This site asks a binder to solve a mixed chemical problem. The target, a helix-turn-helix domain-containing protein from Bacteroidota, presents hydrophobic side chains beside short loops and an acidic, glycine-rich tail. Much of its polar surface here is bare backbone, so a partner must cover greasy patches while satisfying the peptide groups between them. The structures and binding effects described here are all computed, and none has been measured.

Target sequence: MNVELITRDDLEKFKKELFEEIRKHHPHPRRQEHEPRAWLKSFEVRKLLGISAGTLQNLRVNGTLPFKKIGGLMYYKYEDIQKLMEGGDDGE

The binder is a nanobody, numbered sequentially along its chain rather than by an antibody scheme. It starts as: QVQLVESGGALVQPGGSLRLSCAASGFTVSKYNSRWYRQAPGKEREWVAGMLVKPGVLSYEDSVKGRFTISRDDARNTVYLQMNSLKPEDTAVYYCNVVLGSQYWGQGTQVTVSS

Predicted starting complex, target first:
């Protein structure tokens, strides 16, 4: 009988992928506490955007909001959320 | 300078309707996300409804869906919350909110639903 576990290796892989995404989007890396907020969970995203769980699901399904699925949980880059928080300059 | 001024709150009987207004100045409502929050006595402020300009989406908290409608009037630079079939549980101070780098809040308008 095999049991598949979420291991320290799974967490390290997630950490590595997170660092790679941060480096790609920061030409000059920050060393302050802003770095720990690079990825957000669904609850945090709903709070920041002012949307329902159903609306967030629709944004994922229609491709408007990129996400990464790790261990059955959805994670979102803060930069992608920030683009949606303000609506943008021209609203088009 | 960004300002938000809510109005339209009143005392109303259960089943009644109200329309709240959020008059905005210092920015164009059609270009930025607008939201309505409410805070009942002794509770935390909670999200009620939101208007995402990009990608043009309206969103509602489950307990108000089908009863509340967020809208805007671009000519008056005003955001509205139409509240129908009001319940005692809807009693709260209602705030509009916008984010332009910082969050901006109005002063709130009191809605009381009581028989």
């Amino acid at each position: 009988m095999n049991v598949e576990l979420i291991t320290r290796d799974d967490l390290e892989k997630f950490k590595k992928e997170l660092f790679e995404e941060i480096r790609k989007h920061h030409p000059h890396p920050r060393r302050q506490e802003h770095e720990p907020r690079a990825w957000l969970k669904s609850f945090e995203v709903r709070k920041l955007l002012g949307i329902s769980a159903g609306t967030l699901q629709n944004l994922r399904v229609n491709g408007t909001l990129p996400f990464k699925k790790i261990g059955g949980l959805m994670y979102y880059k803060y930069e992608d959320i920030q683009k949606l928080m303000e609506g943008g300059d021209d609203g088009e | 300078q960004v300002q938000l001024v809510e109005s339209g709150g009143a005392l109303v009987q259960p089943g009644g309707s109200l329309r709240l207004s959020c008059a905005a100045s210092g920015f164009t409502v059609s270009k930025y996300n607008s939201r309505w929050y409410r805070q009942a006595p002794g509770k935390e402020r909670e999200w009620v409804a939101g208007m995402l300009v990009k990608p043009g989406v309206l969103s509602y908290e489950d307990s108000v869906k089908g009863r509340f409608t967020i809208s805007r009037d671009d000519a008056r630079n005003t955001v509205y919350l139409q509240m129908n079939s009001l319940k005692p549980e809807d009693t709260a101070v209602y705030y509009c909110n916008v984010v332009l780098g910082s969050q901006y809040w109005g002063q709130g308008t009191q809605v009381t639903v009581s028989s």

In CDR1 of the starting binder, Asn33 hydrogen-bonds to the target backbone at Leu84 and Met85, and Arg35 does so at Leu48. Framework Trp47 lies against target Gly50, Ile51 and Ser52 and bonds to the Gly50 backbone. In CDR2, Leu52 meets target Ile51, Pro55 rests on target Leu59 and Thr64, and Ser59 engages target Ile51, Ser52 and Thr55. The backbone of CDR3 Gly101 bonds to target Glu86. Every swap below is in the binder, and each round builds on the best design so far.

Round 1 pairs Tyr32Glu with Leu58Phe, yielding a binder predicted to grip the target less firmly than the starting design. Tyr32 in CDR1 only grazes target Glu86 and Gly88, and Leu58 in CDR2 only grazes target Thr55. The variant has no reliable pose. A carboxylate may be unwelcome near the acidic tail, or the phenyl ring may crowd its neighbours, but the two effects cannot be separated. Both swaps are dropped.

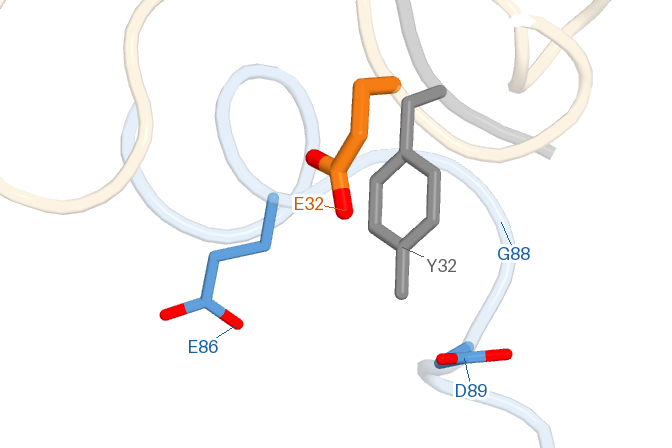
Tyr32Glu near target Glu86, Gly88 and Asp89, with the old side chain gray, the new one orange and the target's residues blue. Each close-up shows one of several predicted models, with close polar atoms joined by dashes; the text counts only contacts that most of the models share.

Round 2 brings Leu52Gly, which by prediction should come out far behind the best design so far. The CDR2 leucine sits against target Ile51, and with glycine the model cannot place the binder confidently. Losing the side chain probably uncovers a hydrophobic patch and may also loosen the loop. Leu52 stays.

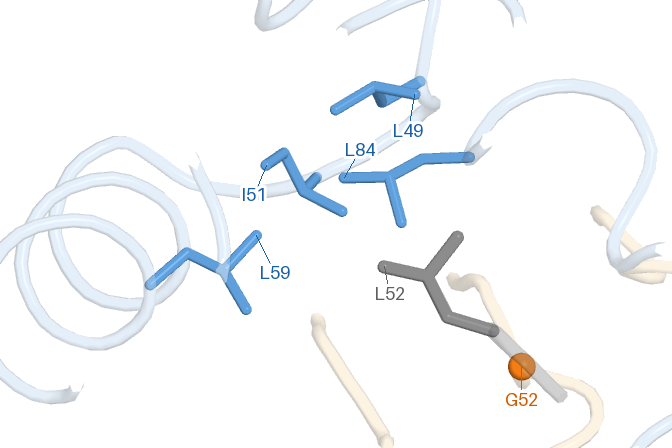
Leu52Gly, laid onto the earlier design's pose, with target Leu49, Ile51, Leu59 and Leu84.

Owing to Val53Leu in round 3, the modelled complex weakens. This CDR2 valine has no persistent contact with the target, yet the leucine variant lacks a dependable pose. The contacts do not explain the loss, and the swap is discarded.

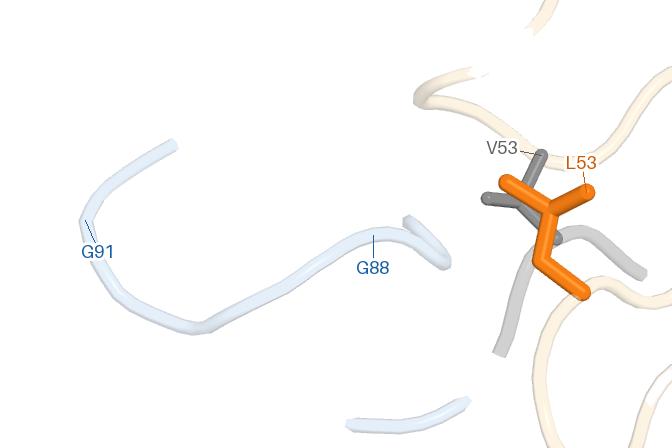
Val53Leu with target Gly88 and Gly91.

Per the model, round 4's Val99Ala and Leu100Pro probably leave recognition of the target intact. In CDR3, Val99 just brushes target Met85 and Glu86, while Leu100 makes no lasting contact. Neither replacement holds a contact, though binder Val53 now settles against target Gly87. The two original side chains seem to contribute little, and with no gain the pair is not kept.

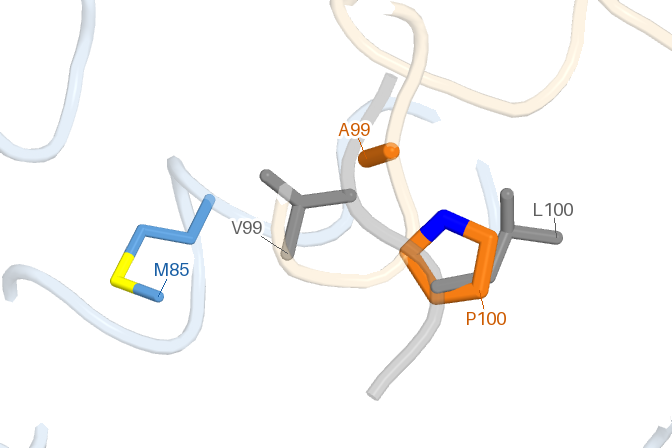
Val99Ala and Leu100Pro near target Met85, with the old binder laid onto the new pose.

Given Asn33Leu in round 5, the model expects diminished binding. The CDR1 asparagine bonds to the backbone of target Leu84 and Met85, at the end of a helix, where carbonyls typically lack partners. Leucine is similar in size but its side chain cannot donate a hydrogen bond, which may be why no convincing pose emerges. Asn33 is retained.

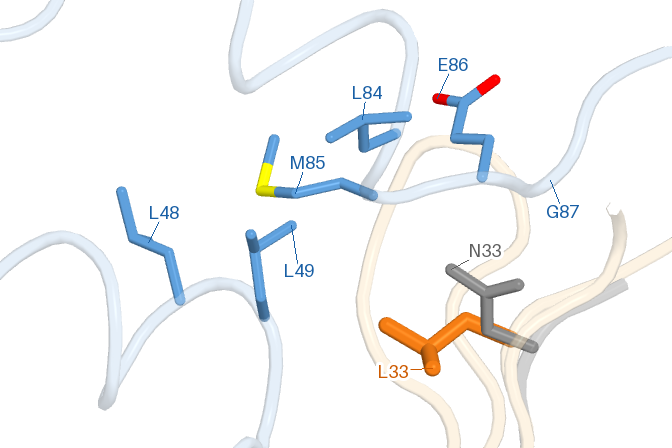
Asn33Leu, laid onto the earlier design's pose, with target Leu48, Leu49 and Leu84 through Gly87.

Round 6, Ser59Gln, reads as a large predicted loss for binding. Ser59 in CDR2 nestles against target Ile51 and Thr55 and hydrogen-bonds to Ser52, its backbone included, and to Thr55. The glutamine variant finds no trustworthy pose. Its amide is polar too, but probably reaches too far for this close network, so the serine stays.

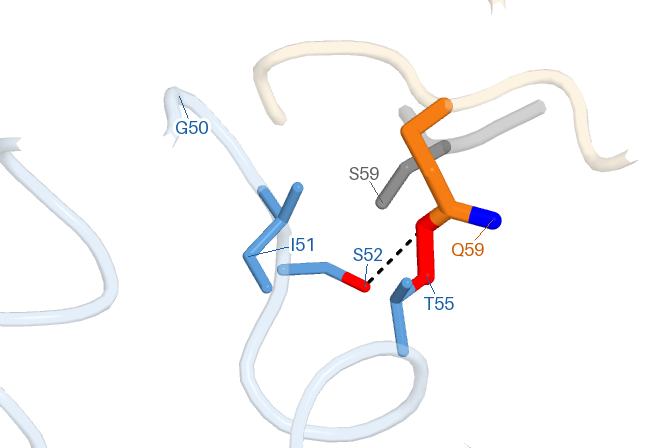
Ser59Gln with target Gly50, Ile51, Ser52 and Thr55.

Round 7's Gly50Ser yields a binder predicted to grip more firmly than the best design so far. The binder's Gly50, in CDR2, hardly reaches the target residue that happens to share its name and number. Serine makes a hydrogen bond to that target glycine's backbone, and binder Lys31 also comes to rest on target Asp89. A small hydroxyl appears to fit the gap and give the backbone a partner. The swap is carried forward.

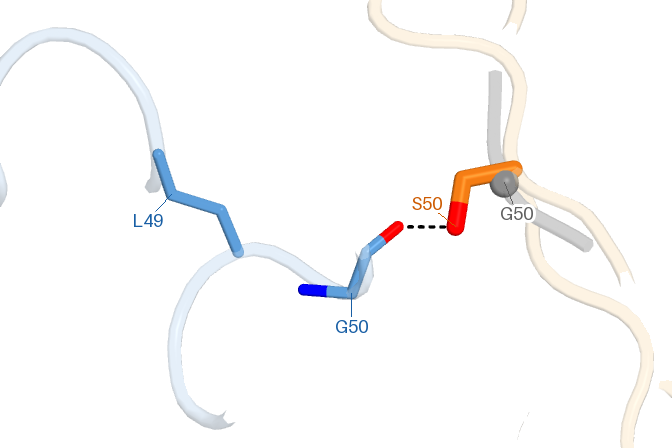
Gly50Ser with target Leu49 and Gly50.

In round 8, Tyr32Val should come out about level with the best design so far, according to the model. Tyr32 by now leans on target Gly88, whereas valine keeps no regular contact. The ring's touch on the tail thus seems to be worth little, which suggests that its absence alone does not account for round 1. Tyr32 remains.

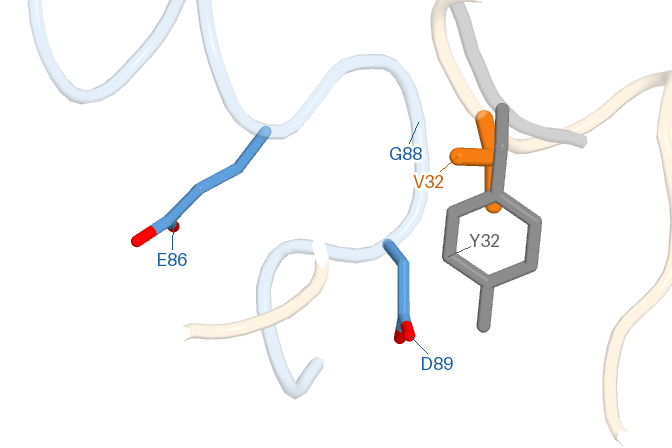
Tyr32Val with target Glu86, Gly88 and Asp89.

With Ser59Val in round 9, the predicted complex weakens sharply. Serine's bonds to target Ser52 and Thr55 give way to a model with no settled pose. Valine is compact and could in principle lie against target Ile51, but it has no hydroxyl, so small size alone appears insufficient. The swap is rejected.

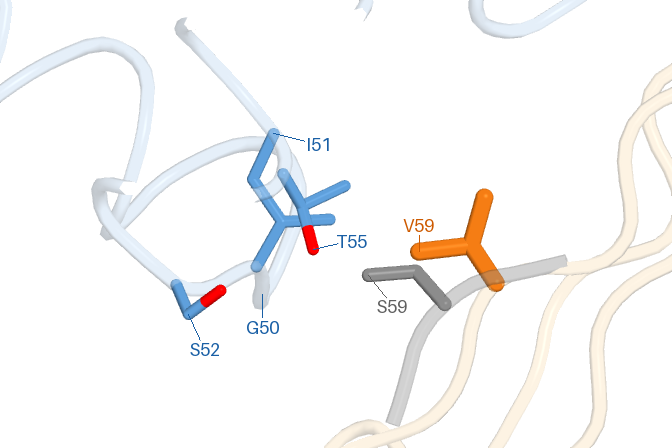
Ser59Val with target Gly50, Ile51, Ser52 and Thr55.

Round 10 combines Ser50Gly and Ser102Leu, which per the model probably impair recognition severely. The first removes the side chain that bonds to the backbone of target Gly50, the second alters a CDR3 residue with no stable contact, and the binder can no longer be placed reliably. Undoing round 7 plausibly explains part of the loss. The starting design has a defined pose with glycine, however, so Leu102 may add a cost that the contacts do not reveal. Neither swap is kept.

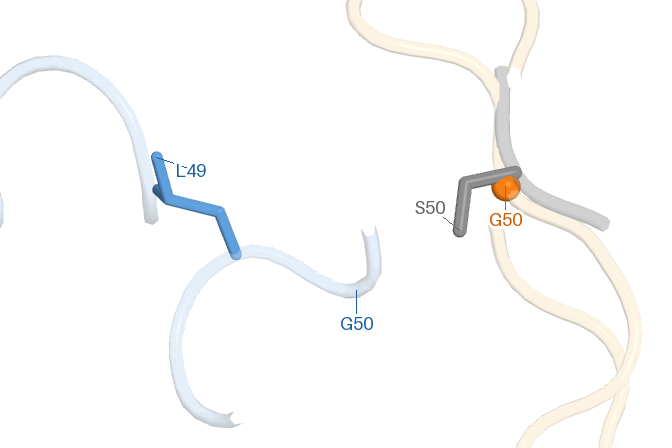
Ser50Gly with target Leu49 and Gly50.

Given Ser50Leu in round 11, the model expects greatly diminished binding. Leucine cannot reproduce serine's bond to the backbone of target Gly50, and no credible pose results. Glycine lacks that bond too but is tolerated in the starting design, so bulk is the likely extra problem. Ser50 stays.

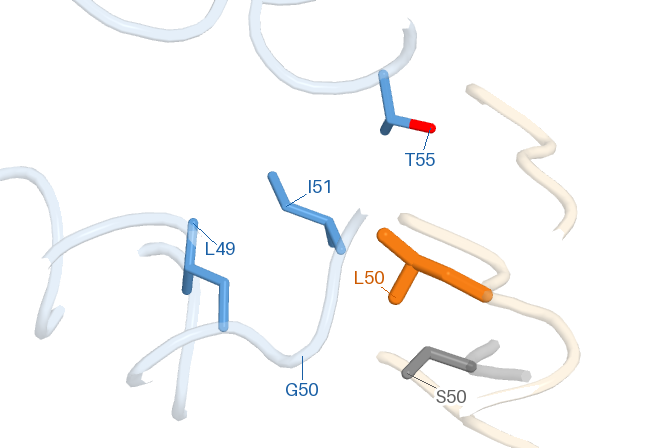
Ser50Leu with target Leu49, Gly50, Ile51 and Thr55.

Arg35Pro, in round 12, amounts to a heavy predicted loss for binding. The CDR1 arginine donates a hydrogen bond to the backbone of target Leu48, while the proline variant has no clear pose. Proline offers no donor and may also distort the strand that carries it. It is set aside.

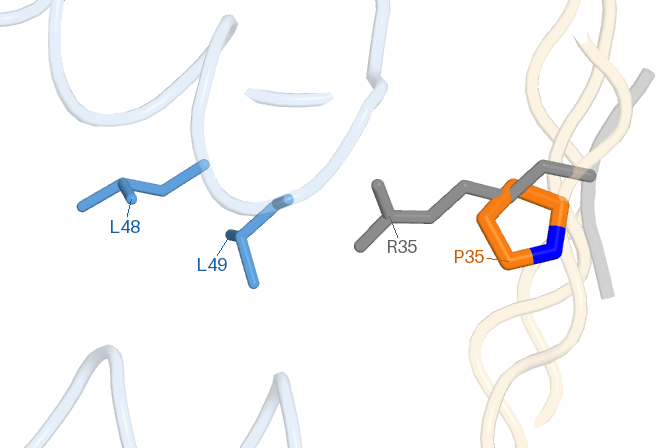
Arg35Pro with target Leu48 and Leu49.

Round 13 introduces Val99Leu, yielding a binder with a firmer predicted grip than the best design so far. Val99 has no consistent contact at this stage, but leucine reaches target Met85 and Glu86. Binder Tyr32 and Asn33 also close onto Glu86, and Asn33 adds a backbone-to-backbone bond with it. Meanwhile binder Lys31 leaves target Asp89, and Arg35 loses its bond to target Leu48. The longer hydrophobic side chain probably fills space that neither valine nor alanine spans. The swap is carried forward.

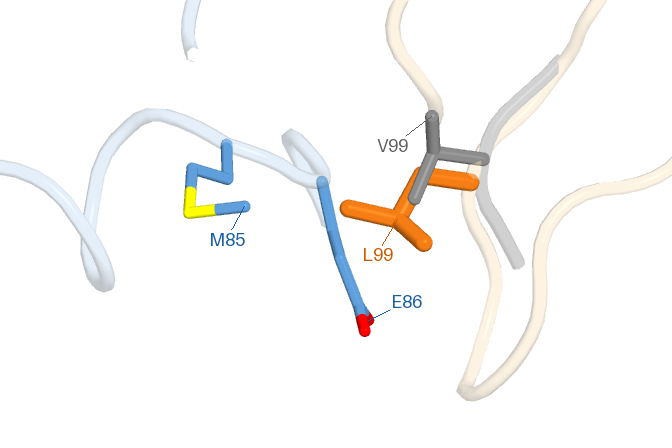
Val99Leu with target Met85 and Glu86.

Round 14 joins Arg35Lys with Leu100Arg, and the pair is predicted to come out ahead of the best design so far. Arg35 at this point bonds to the backbone of target Leu49 and Met85, and lysine bonds instead at Leu48 and Leu49. Position 100 only skims target Glu86, whether it holds leucine or arginine. Lysine's compact charged tip may suit the neighbouring carbonyls, and Arg100 may complement the acidic tail from a distance, but neither can be credited alone. Both are carried forward.

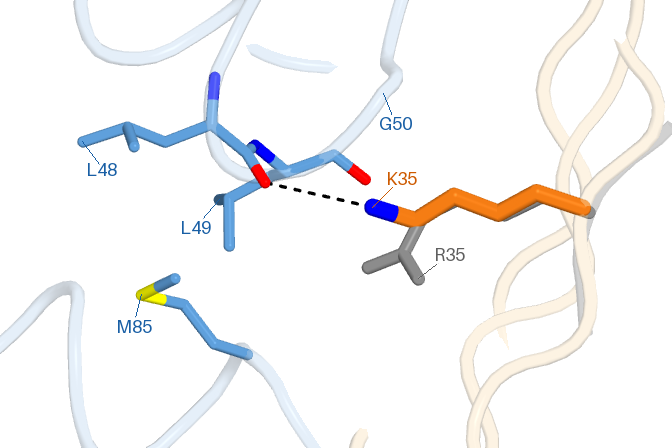
Arg35Lys with target Leu48, Leu49, Gly50 and Met85.

Owing to Ser59Asn in round 15, the computed complex weakens greatly. Serine still holds its network with target Ile51, Ser52 and Thr55, while asparagine leaves the pose uncertain. Even this shorter amide seems unable to stand in for a hydroxyl close to the backbone, and it is dropped.

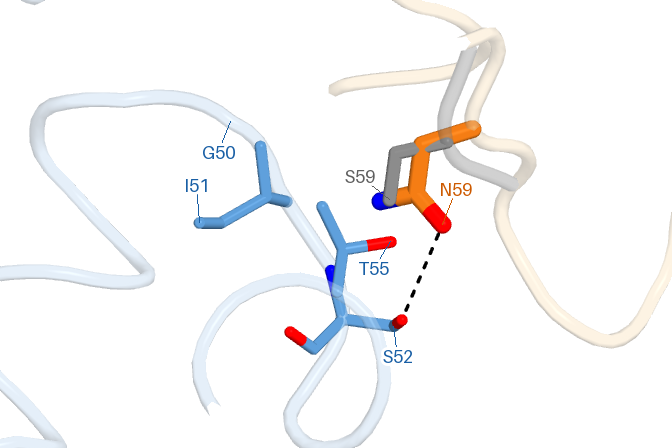
Ser59Asn with target Gly50, Ile51, Ser52 and Thr55.

Per the model, Ser59Thr in round 16 probably leaves recognition intact. Threonine reproduces serine's packing against target Ile51 and Thr55 and its hydrogen bonds to Ser52 and Thr55. It has nearly the shape of valine, so the contrast with round 9 points to the hydroxyl as the group that matters. The added methyl brings no evident gain, and Ser59 is kept.

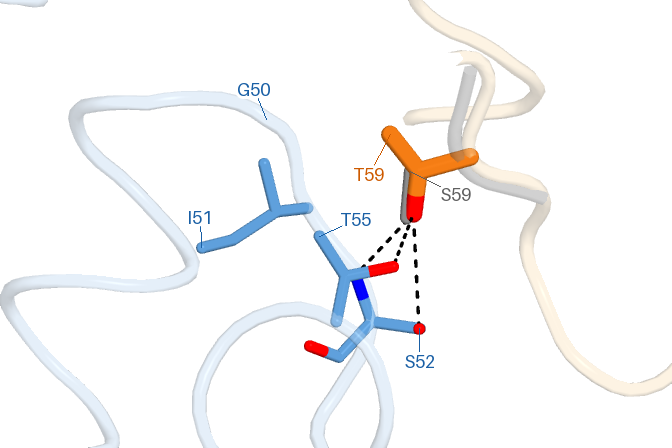
Ser59Thr with target Gly50, Ile51, Ser52 and Thr55.

Given Asn33Phe in round 17, the model expects much poorer binding. Asn33 now bonds to the backbone of target Leu84, Met85 and Glu86 and also lies against Glu86. Phenylalanine gives no dependable pose. Like leucine it lacks a side-chain donor, and its ring probably crowds the helix end as well. The swap is not adopted.

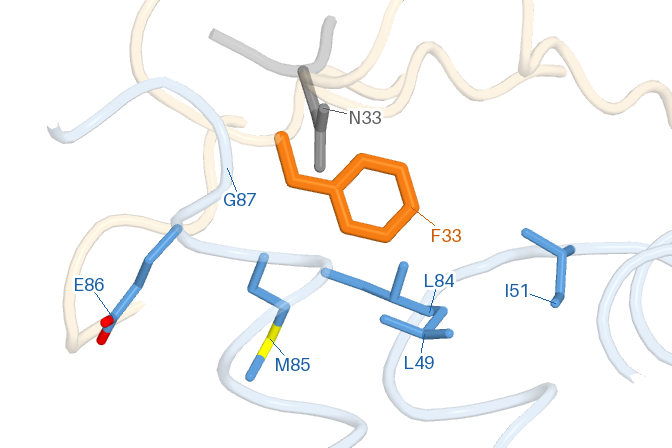
Asn33Phe with target Leu49, Ile51 and Leu84 through Gly87.

The best design overall is the one from round 14, carrying Arg35Lys, Gly50Ser, Val99Leu and Leu100Arg. It is predicted to bind far better than the start, with a confidently modelled interface.

Final sequence: QVQLVESGGALVQPGGSLRLSCAASGFTVSKYNSKWYRQAPGKEREWVASMLVKPGVLSYEDSVKGRFTISRDDARNTVYLQMNSLKPEDTAVYYCNVLRGSQYWGQGTQVTVSS

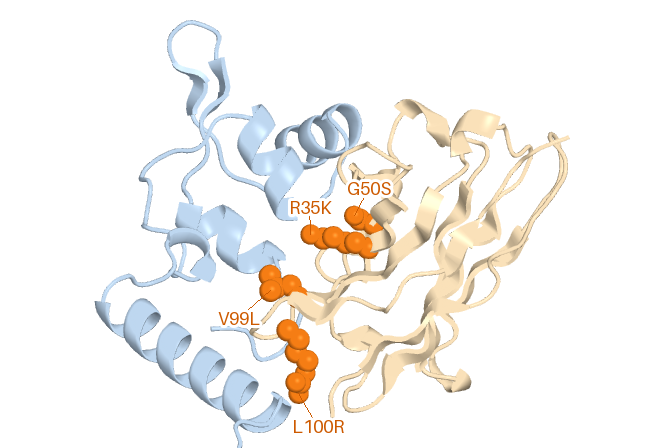
The whole final complex, with the target pale blue, the binder pale orange and the side chains that differ from the start as orange spheres.

The predictions favor a binder that gives this target's exposed backbone well-fitted hydrogen-bond partners. That means asparagine at binder position 33 for target Leu84 and Met85, a donor such as lysine at 35 for target Leu48 and Leu49, and serine at 50 for target Gly50. Position 59 wants the short hydroxyl of serine or threonine for target Ser52 and Thr55. Hydrophobic cover comes from binder Leu52 on target Ile51 and binder Leu99 on target Met85 and Glu86. Binder Trp47, Pro55 and Gly101 keep contacts from start to finish, though no swap tests them, while the side chains at 32 and 100 appear more forgiving.

The predictions disfavor hydrophobic replacements at 33, 50 and 59, amides at 59, proline at 35, glycine at 52 and leucine at 53. Added bulk is favored where it reaches an open hydrophobic surface, as at 99, and is best avoided where a small polar side chain already fits.